A binder for this site has to cover greasy side chains while accommodating the charged groups beside them. On the target, a nucleotidyltransferase family protein from Rhodospirillaceae, leucine, isoleucine and valine share the surface with acidic residues, which are costly to take out of water without a polar partner.

The target sequence: MPPNIETIRTALDRRATELARYKVRGMSVFGSVARREAGSDSDIDLLVEFDERRRPTLIDLVGLEHFLADLFQGPVDVVEATGLKPGIRDRVLRDAVKVF

The starting design, a 71-residue minibinder: SKEEAVKAMKEMLKNASIEEKKEILKMLAKILHEIIGMPKLTDEELERLNDEGAIETIIRLFKKFLKWGNR

Predicted starting complex, target first:
């Protein structure tokens, strides 16, 4: 079972230094974990805000995703807030809950 | 199933050259940039990937493609 929102928030707060190394300024959970509807097969869906002045790349996102999958001992799917297409962005942000 | 597709991709990658792996990676990165706005893969980063790094990155992006690609 994926962790709940409160567990995610606590774990991320404890890892702020590592998140900064991945150029992270903020993070929200969305999808089934955010709706409190997650089952055992659910990913943790995370919406990241990078510090764009540090020019984040695909490799930064992939590295962050690997770090978070290890942290939460399960599948994680990270997408970037800035790059989301408008139609997808509205649906994602409707559910989003700030966790970092 | 998505698990079977991932397994098939892993098998295909066993036989691919490093150059073929990098072309697959470029294709997946471009698709994901277009459909969900993922950050871009730089030419410098692509050049620096070794065989193991390329495989790991391809598999992560392929899973995202299966999730978000809707086909």

All structures and binding effects described here were computed, and none was measured in an experiment. Mutations were made only in the binder, and each trial was compared with the running best, initially the starting design.

Trial 1 changed glutamate 34 to tryptophan, isoleucine 36 to tyrosine, glutamate 45 to asparagine and lysine 67 to alanine. The first two had only grazed the target, Glu45 had hydrogen-bonded to target Thr57, and Lys67, in helix 4, had formed salt bridges with target Asp43, Asp45 and Asp77. Predicted affinity fell sharply. Asn45 kept the hydrogen bond, but Ala67 had no lasting contact and binder Trp68 lost its bond to target Asp77. Leaving the acidic cluster without its lysine probably contributed.

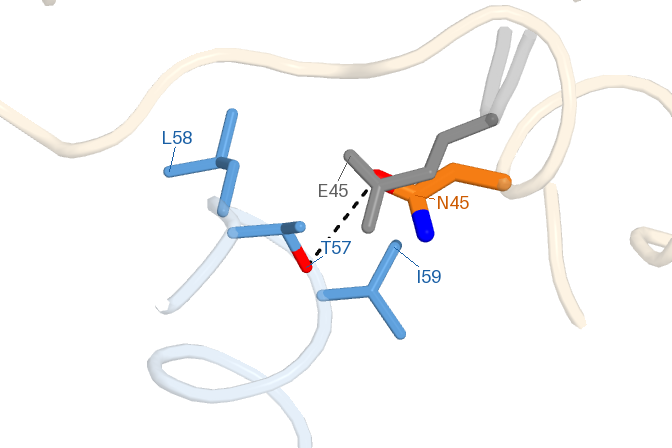
Glutamate 45 to asparagine beside target Thr57 and Ile59, with the old side chain gray, the new one orange and target residues blue. In every panel, a dashed line is a polar contact in that particular model; some don't hold up in repeat predictions, and the text doesn't count them.

Trial 2 took alanine 29 to leucine, glutamate 34 to glutamine, methionine 38 to phenylalanine and leucine 61 to arginine. Binder Met38 and Leu61 had rested against target Leu58, which Ala29 brushed. The set was expected to hurt badly. No reliable binding arrangement emerged, though a charge facing a hydrophobic patch is a plausible cause.

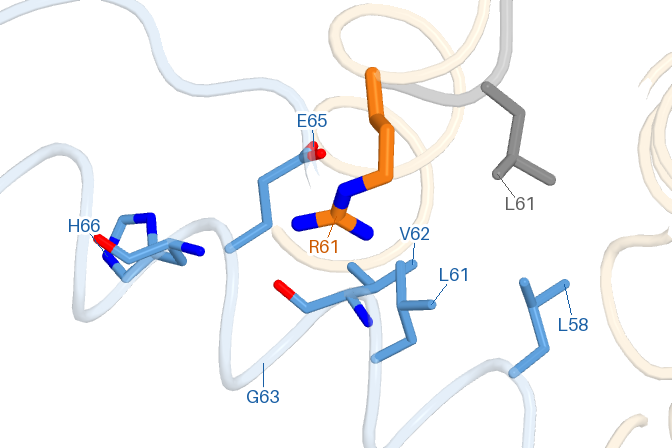
Leucine 61 to arginine, laid onto the earlier pose, near target Leu58, Leu61 and Val62.

Trial 3 combined alanine 29 to glutamate, lysine 40 to serine, threonine 42 to valine and lysine 67 to aspartate. Lys40, in a loop, had shared a backbone hydrogen bond with target Leu58, while Lys67 had engaged the acidic cluster. Predicted affinity decreased greatly. Ser40 retained the bond, which needs no particular side chain, and Glu29 and Val42 added packing. Asp67, however, lay near target Asp43 and Asp77, suggesting charge repulsion.

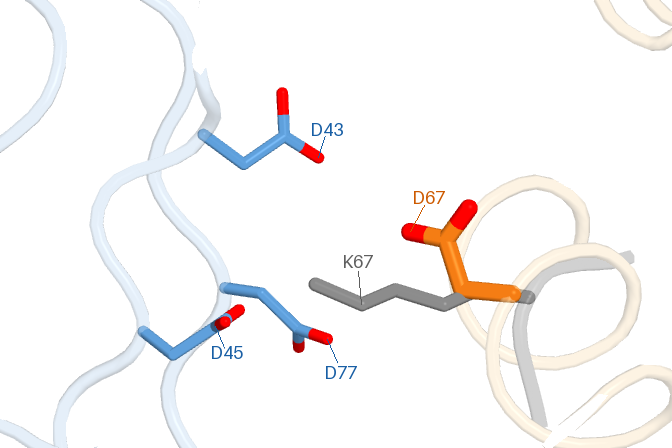
Lysine 67 to aspartate, with target Asp43, Asp45 and Asp77.

Trial 4 changed arginine 60 to isoleucine, tryptophan 68 to tyrosine and arginine 71 to glutamine. Arg60 had made polar bonds to target Glu65 and His66. Trp68 had touched target Phe30 and Val79 and hydrogen-bonded to Asp77, whereas Arg71 had no steady partner. Predicted affinity rose, and all three mutations were carried forward. Ile60 lay against target Val62 and His66, and Tyr68 kept the hydrogen bond while contacting target Val79 and Ile88. Better nonpolar packing may have outweighed the lost salt bridges, including that of Lys67 with target Asp43.

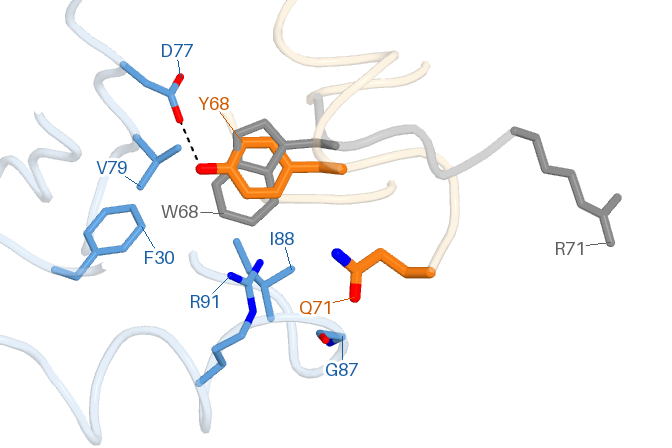
Tryptophan 68 to tyrosine and arginine 71 to glutamine, near target Asp77, Val79, Ile88 and Arg91.

Trial 5 introduced histidine 33 to methionine, leucine 41 to lysine, threonine 42 to valine and tyrosine 68 to tryptophan. Leu41 had covered target Leu58 and Ile59, and Tyr68 had bonded to target Asp77. A large fall in predicted affinity followed. Trp68 kept that bond, but Lys41 shifted to target Pro56 and Thr57, and the backbone bond of binder Lys40 disappeared. Replacing a hydrophobic anchor with a charge may have displaced the loop.

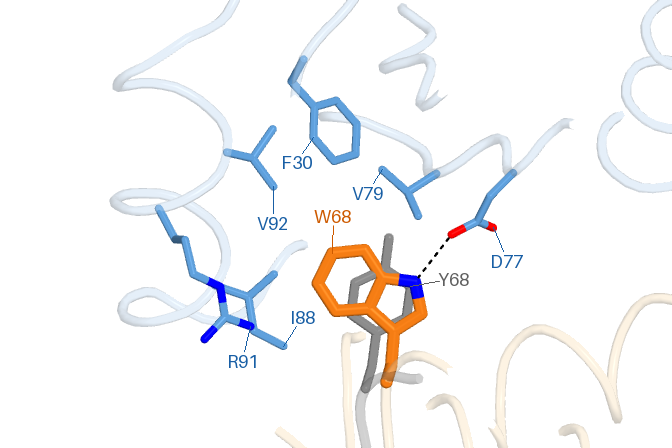
Tyrosine 68 to tryptophan among target Phe30, Asp77, Val79 and Ile88.

Trial 6 took glutamate 34 to glutamine, proline 39 to valine, lysine 67 to arginine and glutamine 71 to leucine. Pro39 had nestled against target Thr57, Leu61 and Glu80, and Lys67 had paired with target Asp45 and Asp77. Predicted affinity fell steeply. Yet Arg67 kept both salt bridges, and Val39 and Leu71 gained packing. The contacts do not explain this result, although proline's rigidity may matter to the loop.

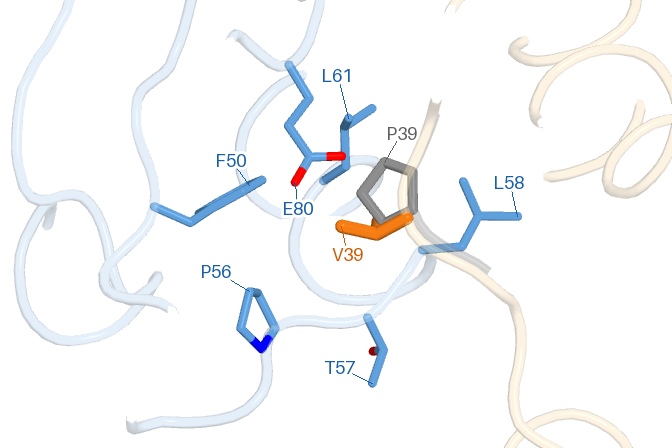
Proline 39 to valine, with target Phe50, Thr57, Leu61 and Glu80.

Trial 7 changed proline 39 to methionine, glutamate 45 to tyrosine and glutamine 71 to phenylalanine. Pro39 and Glu45 had both met target Thr57, and Gln71 had skimmed target Arg91. These mutations were expected to hurt considerably. Met39 had no stable contact, the loop lost its backbone bond, and Phe71 now reached target Leu58 and Gly83. The binder appears to have settled into a different, poorer orientation.

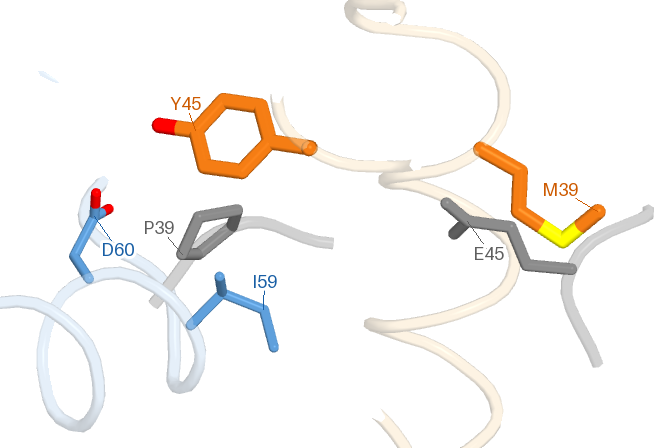
Proline 39 to methionine and glutamate 45 to tyrosine, with the old binder laid onto the new pose and target Ile59 and Asp60 drawn.

Trial 8 combined isoleucine 36 to serine, glycine 37 to threonine, glutamate 56 to leucine and tyrosine 68 to alanine. Ile36 and Tyr68 had both leaned on target Ile88, and Glu56 on target His66. Predicted affinity decreased sharply, and the binder could not be placed with confidence. Shortening residues 36 and 68 probably removed too much packing from one patch.

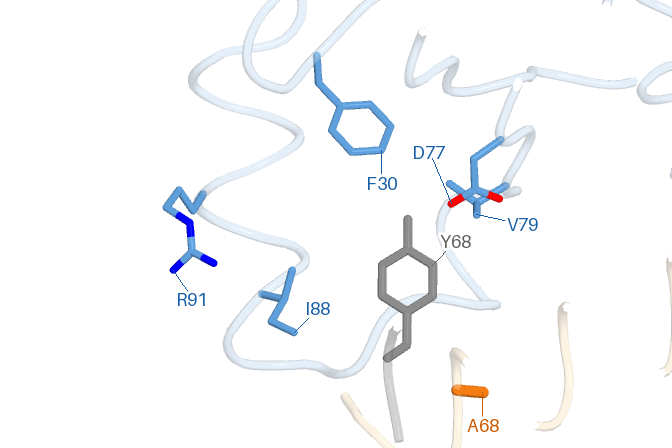
Tyrosine 68 to alanine beside target Asp77, Val79 and Ile88.

Trial 9 brought glycine 37 to alanine, leucine 41 to glutamine, lysine 67 to arginine and glutamine 71 to glutamate. The substantial contacts had been those of Leu41 with target Leu58 and Ile59, and Lys67 with the target aspartates. The fall in predicted affinity was large. With no dependable complex to inspect, the polar side chain at 41 is only a suspect.

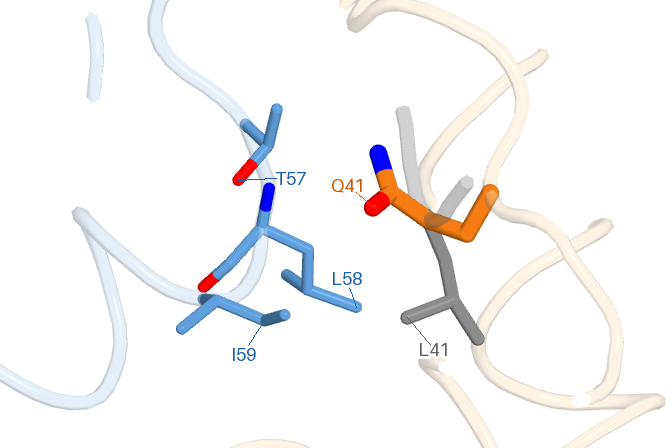
Leucine 41 to glutamine near target Thr57, Leu58 and Ile59.

Trial 10 changed leucine 41 to isoleucine, glutamate 45 to arginine and glutamate 56 to arginine. Leu41 and Glu45 had both touched target Ile59, with Glu45 also near the like-charged target Asp60, while Glu56 had met target His66. Predicted affinity fell a long way. The new residues kept most contacts, though binder Ile60 lost target His66. The cause is unclear, and removing an apparent repulsion did not rescue the set.

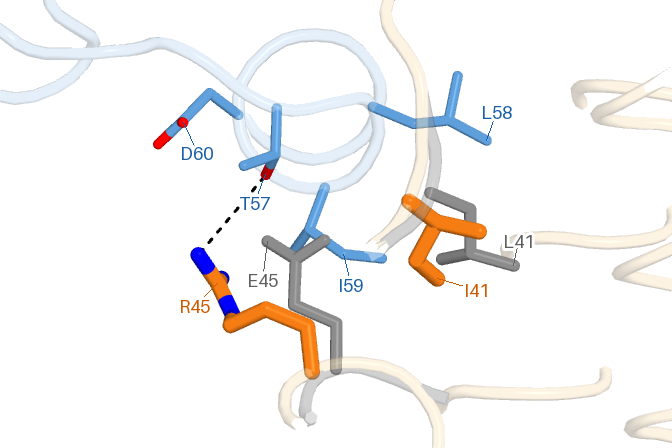
Glutamate 45 to arginine and leucine 41 to isoleucine, with target Thr57 through Asp60.

Trial 11 took lysine 40 to tryptophan, leucine 41 to phenylalanine and leucine 49 to tyrosine. These loop residues had engaged target Leu58 and Ile59. The combination was expected to hurt greatly. The backbone bond survived and Tyr49 still met target Ile59, but Phe41 no longer did, and binder Met38 came off target Leu58. The rings may have been too bulky together.

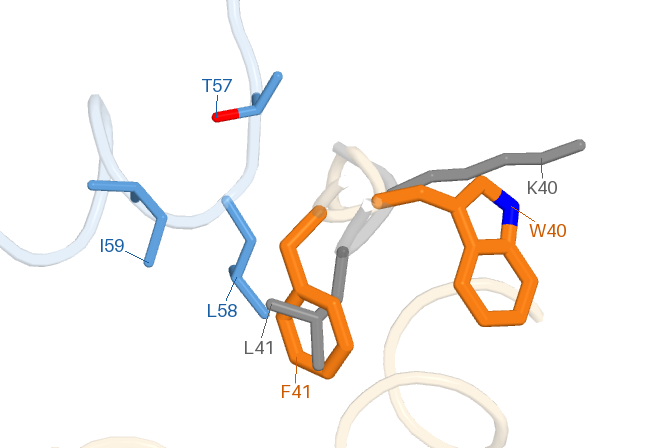
Leucine 41 to phenylalanine and lysine 40 to tryptophan, beside target Leu58 and Ile59.

Trial 12 introduced isoleucine 35 to glycine, leucine 61 to tyrosine and tyrosine 68 to phenylalanine. Ile35 had grazed target Lys85, binder Leu61 had touched target Leu58, and Tyr68 had bonded to target Asp77. Predicted affinity decreased steeply, and the binding geometry was left uncertain. Glycine can destabilize a helix, tyrosine is bulkier than leucine, and phenylalanine lacks a hydroxyl, so any of the three could have contributed.

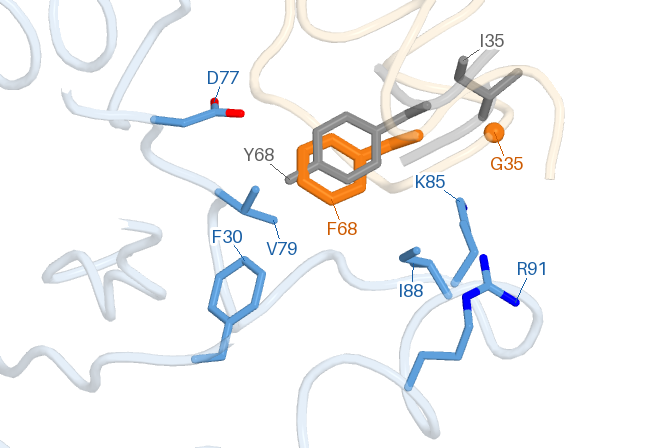
Tyrosine 68 to phenylalanine and isoleucine 35 to glycine, with target Asp77, Val79 and Lys85.

Trial 13 changed methionine 38 to phenylalanine, leucine 41 to phenylalanine and isoleucine 60 to arginine. Met38 and Leu41 had shared target Leu58, and Ile60 had covered target Val62 and His66. Predicted affinity fell heavily. Both rings kept their predecessors' partners, and Arg60 regained the salt bridge to target Glu65 while giving up Val62. Crowding in the loop or lost nonpolar contact at 60 could account for this.

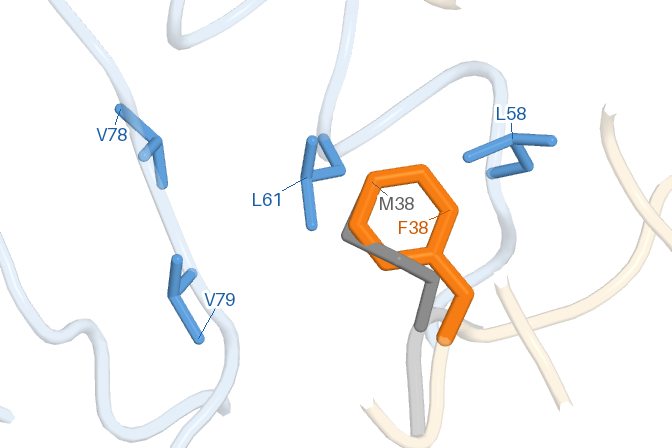
Methionine 38 to phenylalanine near target Leu58 and Leu61.

Trial 14 combined methionine 38 to isoleucine, threonine 42 to proline, glutamate 56 to aspartate and threonine 57 to isoleucine. Met38 had contacted target Leu58 and Leu61, Glu56 had touched target His66, and both threonines had made only glancing contact. Predicted affinity increased, making this the running best. Ile38 retained target Leu58, Pro42 settled on target Thr57, Asp56 hydrogen-bonded to target His66, and Ile57 pressed on target Val62. Added contacts and a stiffer loop may both have helped, but no single mutation can be credited.

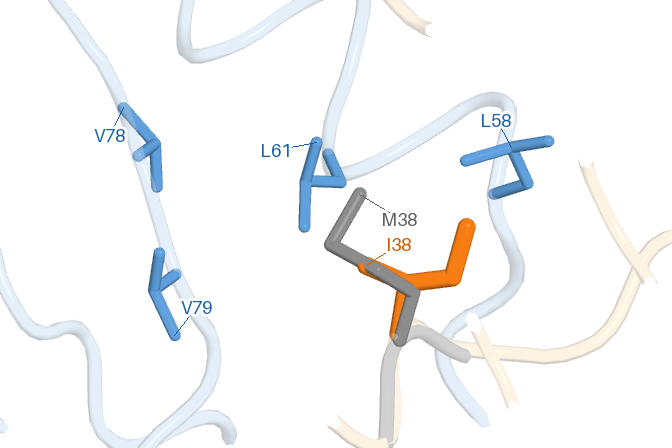
Methionine 38 to isoleucine, with target Leu58, Leu61, Val78 and Val79.

Trial 15 took isoleucine 38 to valine, proline 39 to methionine and lysine 67 to histidine. Ile38 had touched target Leu58, Pro39 target Thr57, Leu61 and Glu80, and Lys67 the target aspartates. The changes were expected to hurt severely. Met39 spread over more surface, but Val38 scarcely reached its partner and His67 made no salt bridge. Histidine, shorter and mostly neutral, was probably a poor substitute for lysine.

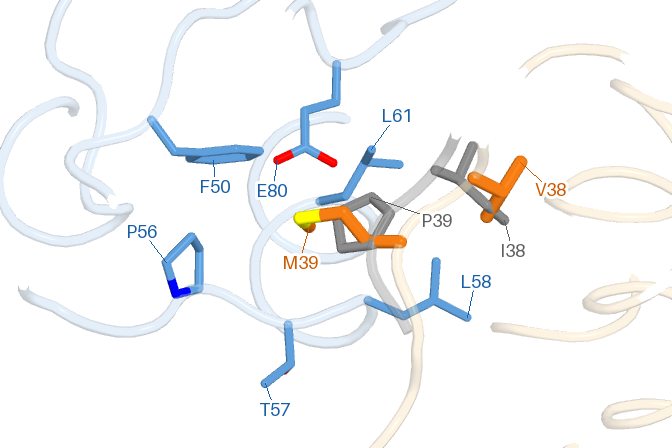
Proline 39 to methionine and isoleucine 38 to valine, near target Phe50, Leu58 and Glu80.

Trial 16 changed histidine 33 to glutamine, glycine 37 to glutamate and proline 39 to isoleucine. His33 and Gly37 had brushed target Lys85, and both Gly37 and Pro39 had lain by target Glu80. Predicted affinity decreased greatly, with no trustworthy placement of the binder. Losing both glycine and proline may have reshaped the loop.

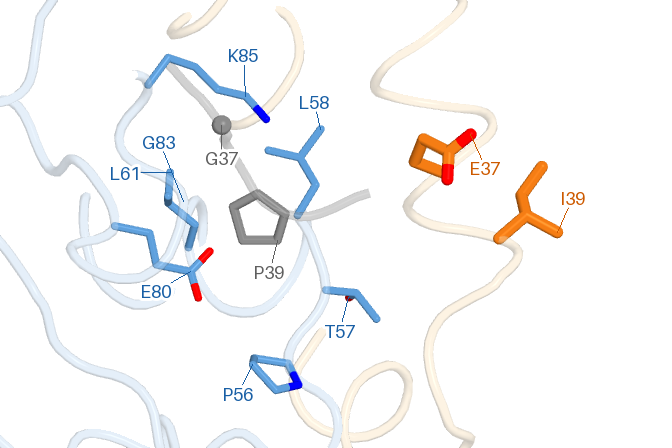
Proline 39 to isoleucine and glycine 37 to glutamate, laid onto the earlier pose, near target Thr57, Glu80 and Lys85.

Trial 17 introduced glutamate 45 to lysine, leucine 61 to threonine and lysine 67 to valine. Their respective target partners had included Thr57, Leu58 and the aspartates. Predicted affinity fell. Thr61 kept its contact, but Lys45 lacked the hydrogen bond and Val67 the salt bridges. Packing gained elsewhere apparently could not replace these polar interactions.

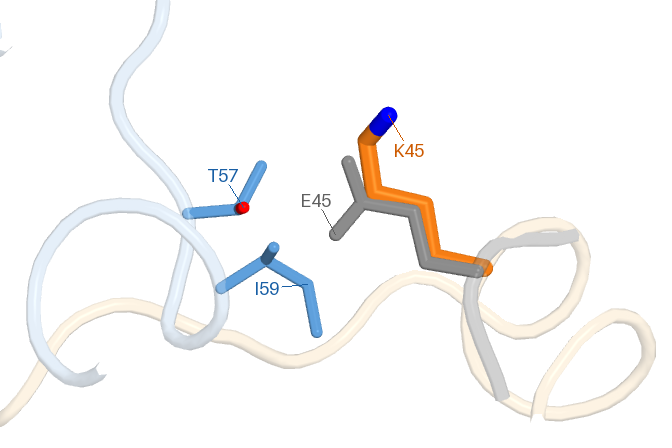
Glutamate 45 to lysine beside target Thr57 and Ile59.

Trial 18 combined glycine 37 to aspartate, aspartate 56 to glutamate and isoleucine 60 to lysine. Gly37 had skimmed target Gly83, while Asp56 and Ile60 had both rested on target His66. This set was expected to hurt. Asp37 met target Thr82 and Gly83, Glu56 kept a hydrogen bond, and Lys60 paired with target Glu65. Against that, packing on target His66 vanished and binder Ile38 left target Leu58, perhaps at greater cost.

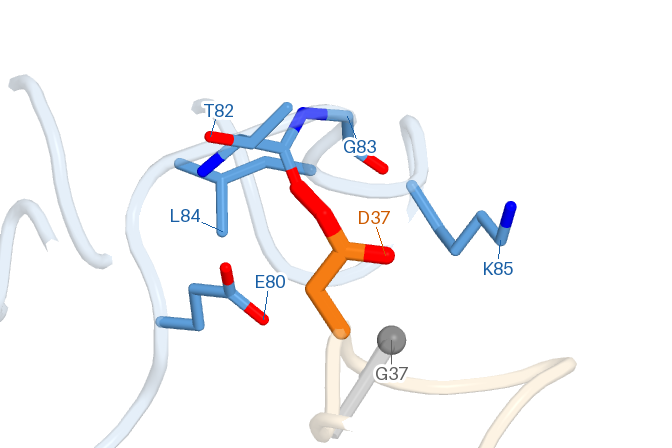
Glycine 37 to aspartate among target Glu80, Thr82 and Gly83.

Trial 19 changed isoleucine 36 to histidine, aspartate 56 to serine, isoleucine 60 to threonine and tyrosine 68 to phenylalanine. Ile36 had touched target Ile88, Asp56 and Ile60 target His66, and Tyr68 target Asp77 and Val79. Predicted affinity fell sharply. Thr60 hydrogen-bonded to target His66, but the other three made only faint contact, so the loss was probably spread across several sites.

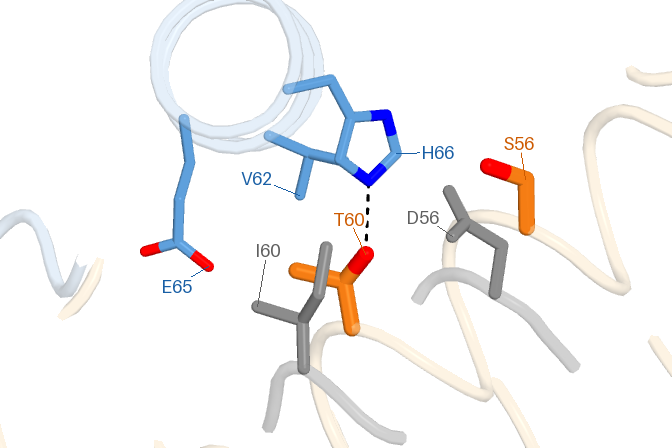
Isoleucine 60 to threonine and aspartate 56 to serine, with target Val62, Glu65 and His66.

The best design overall came from trial 14 and also carried the mutations of trial 4. Its modelled interface was confident, and its predicted affinity was far above that of the start.

Its sequence: SKEEAVKAMKEMLKNASIEEKKEILKMLAKILHEIIGIPKLPDEELERLNDEGAIDIIIILFKKFLKYGNQ

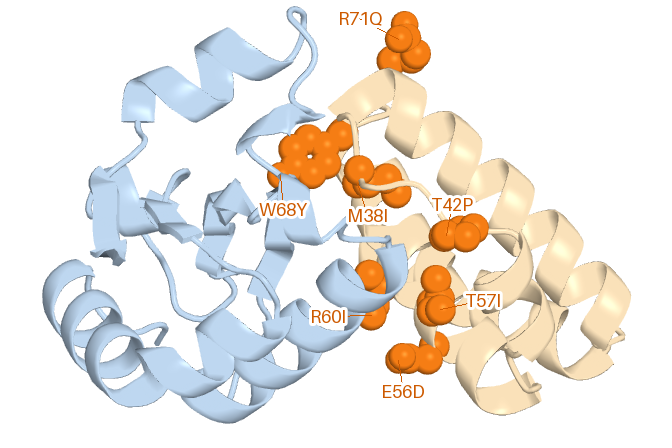
The final complex, with the target pale blue, the binder pale orange and side chains that differ from the start as orange spheres.

Because mutations came in groups, the preferences at single positions remain inferences. The predictions favor a compact binder loop against target Thr57, Leu58 and Ile59: glycine at 37, proline at 39 and 42, aliphatic side chains at 38 and 41, and a backbone hydrogen bond from 40, supported by a hydrogen bond from Glu45. Along helix 4, they favor aliphatic residues at 57, 60 and 61 over target Val62 and Leu58, with Asp56 bonding to target His66.

At the acidic patch, the favored design placed lysine at 67 and at the never-mutated 64, which bridged target Glu65 and Asp77. Binder Tyr68 offered both a ring and a hydrogen bond donor, and Ile36 covered target Ile88. The predictions argue against combinations that remove the positive charge at 67 or the donor at 68, replace Pro39 or Leu41, or crowd the loop with aromatic rings, even when some new contacts appear.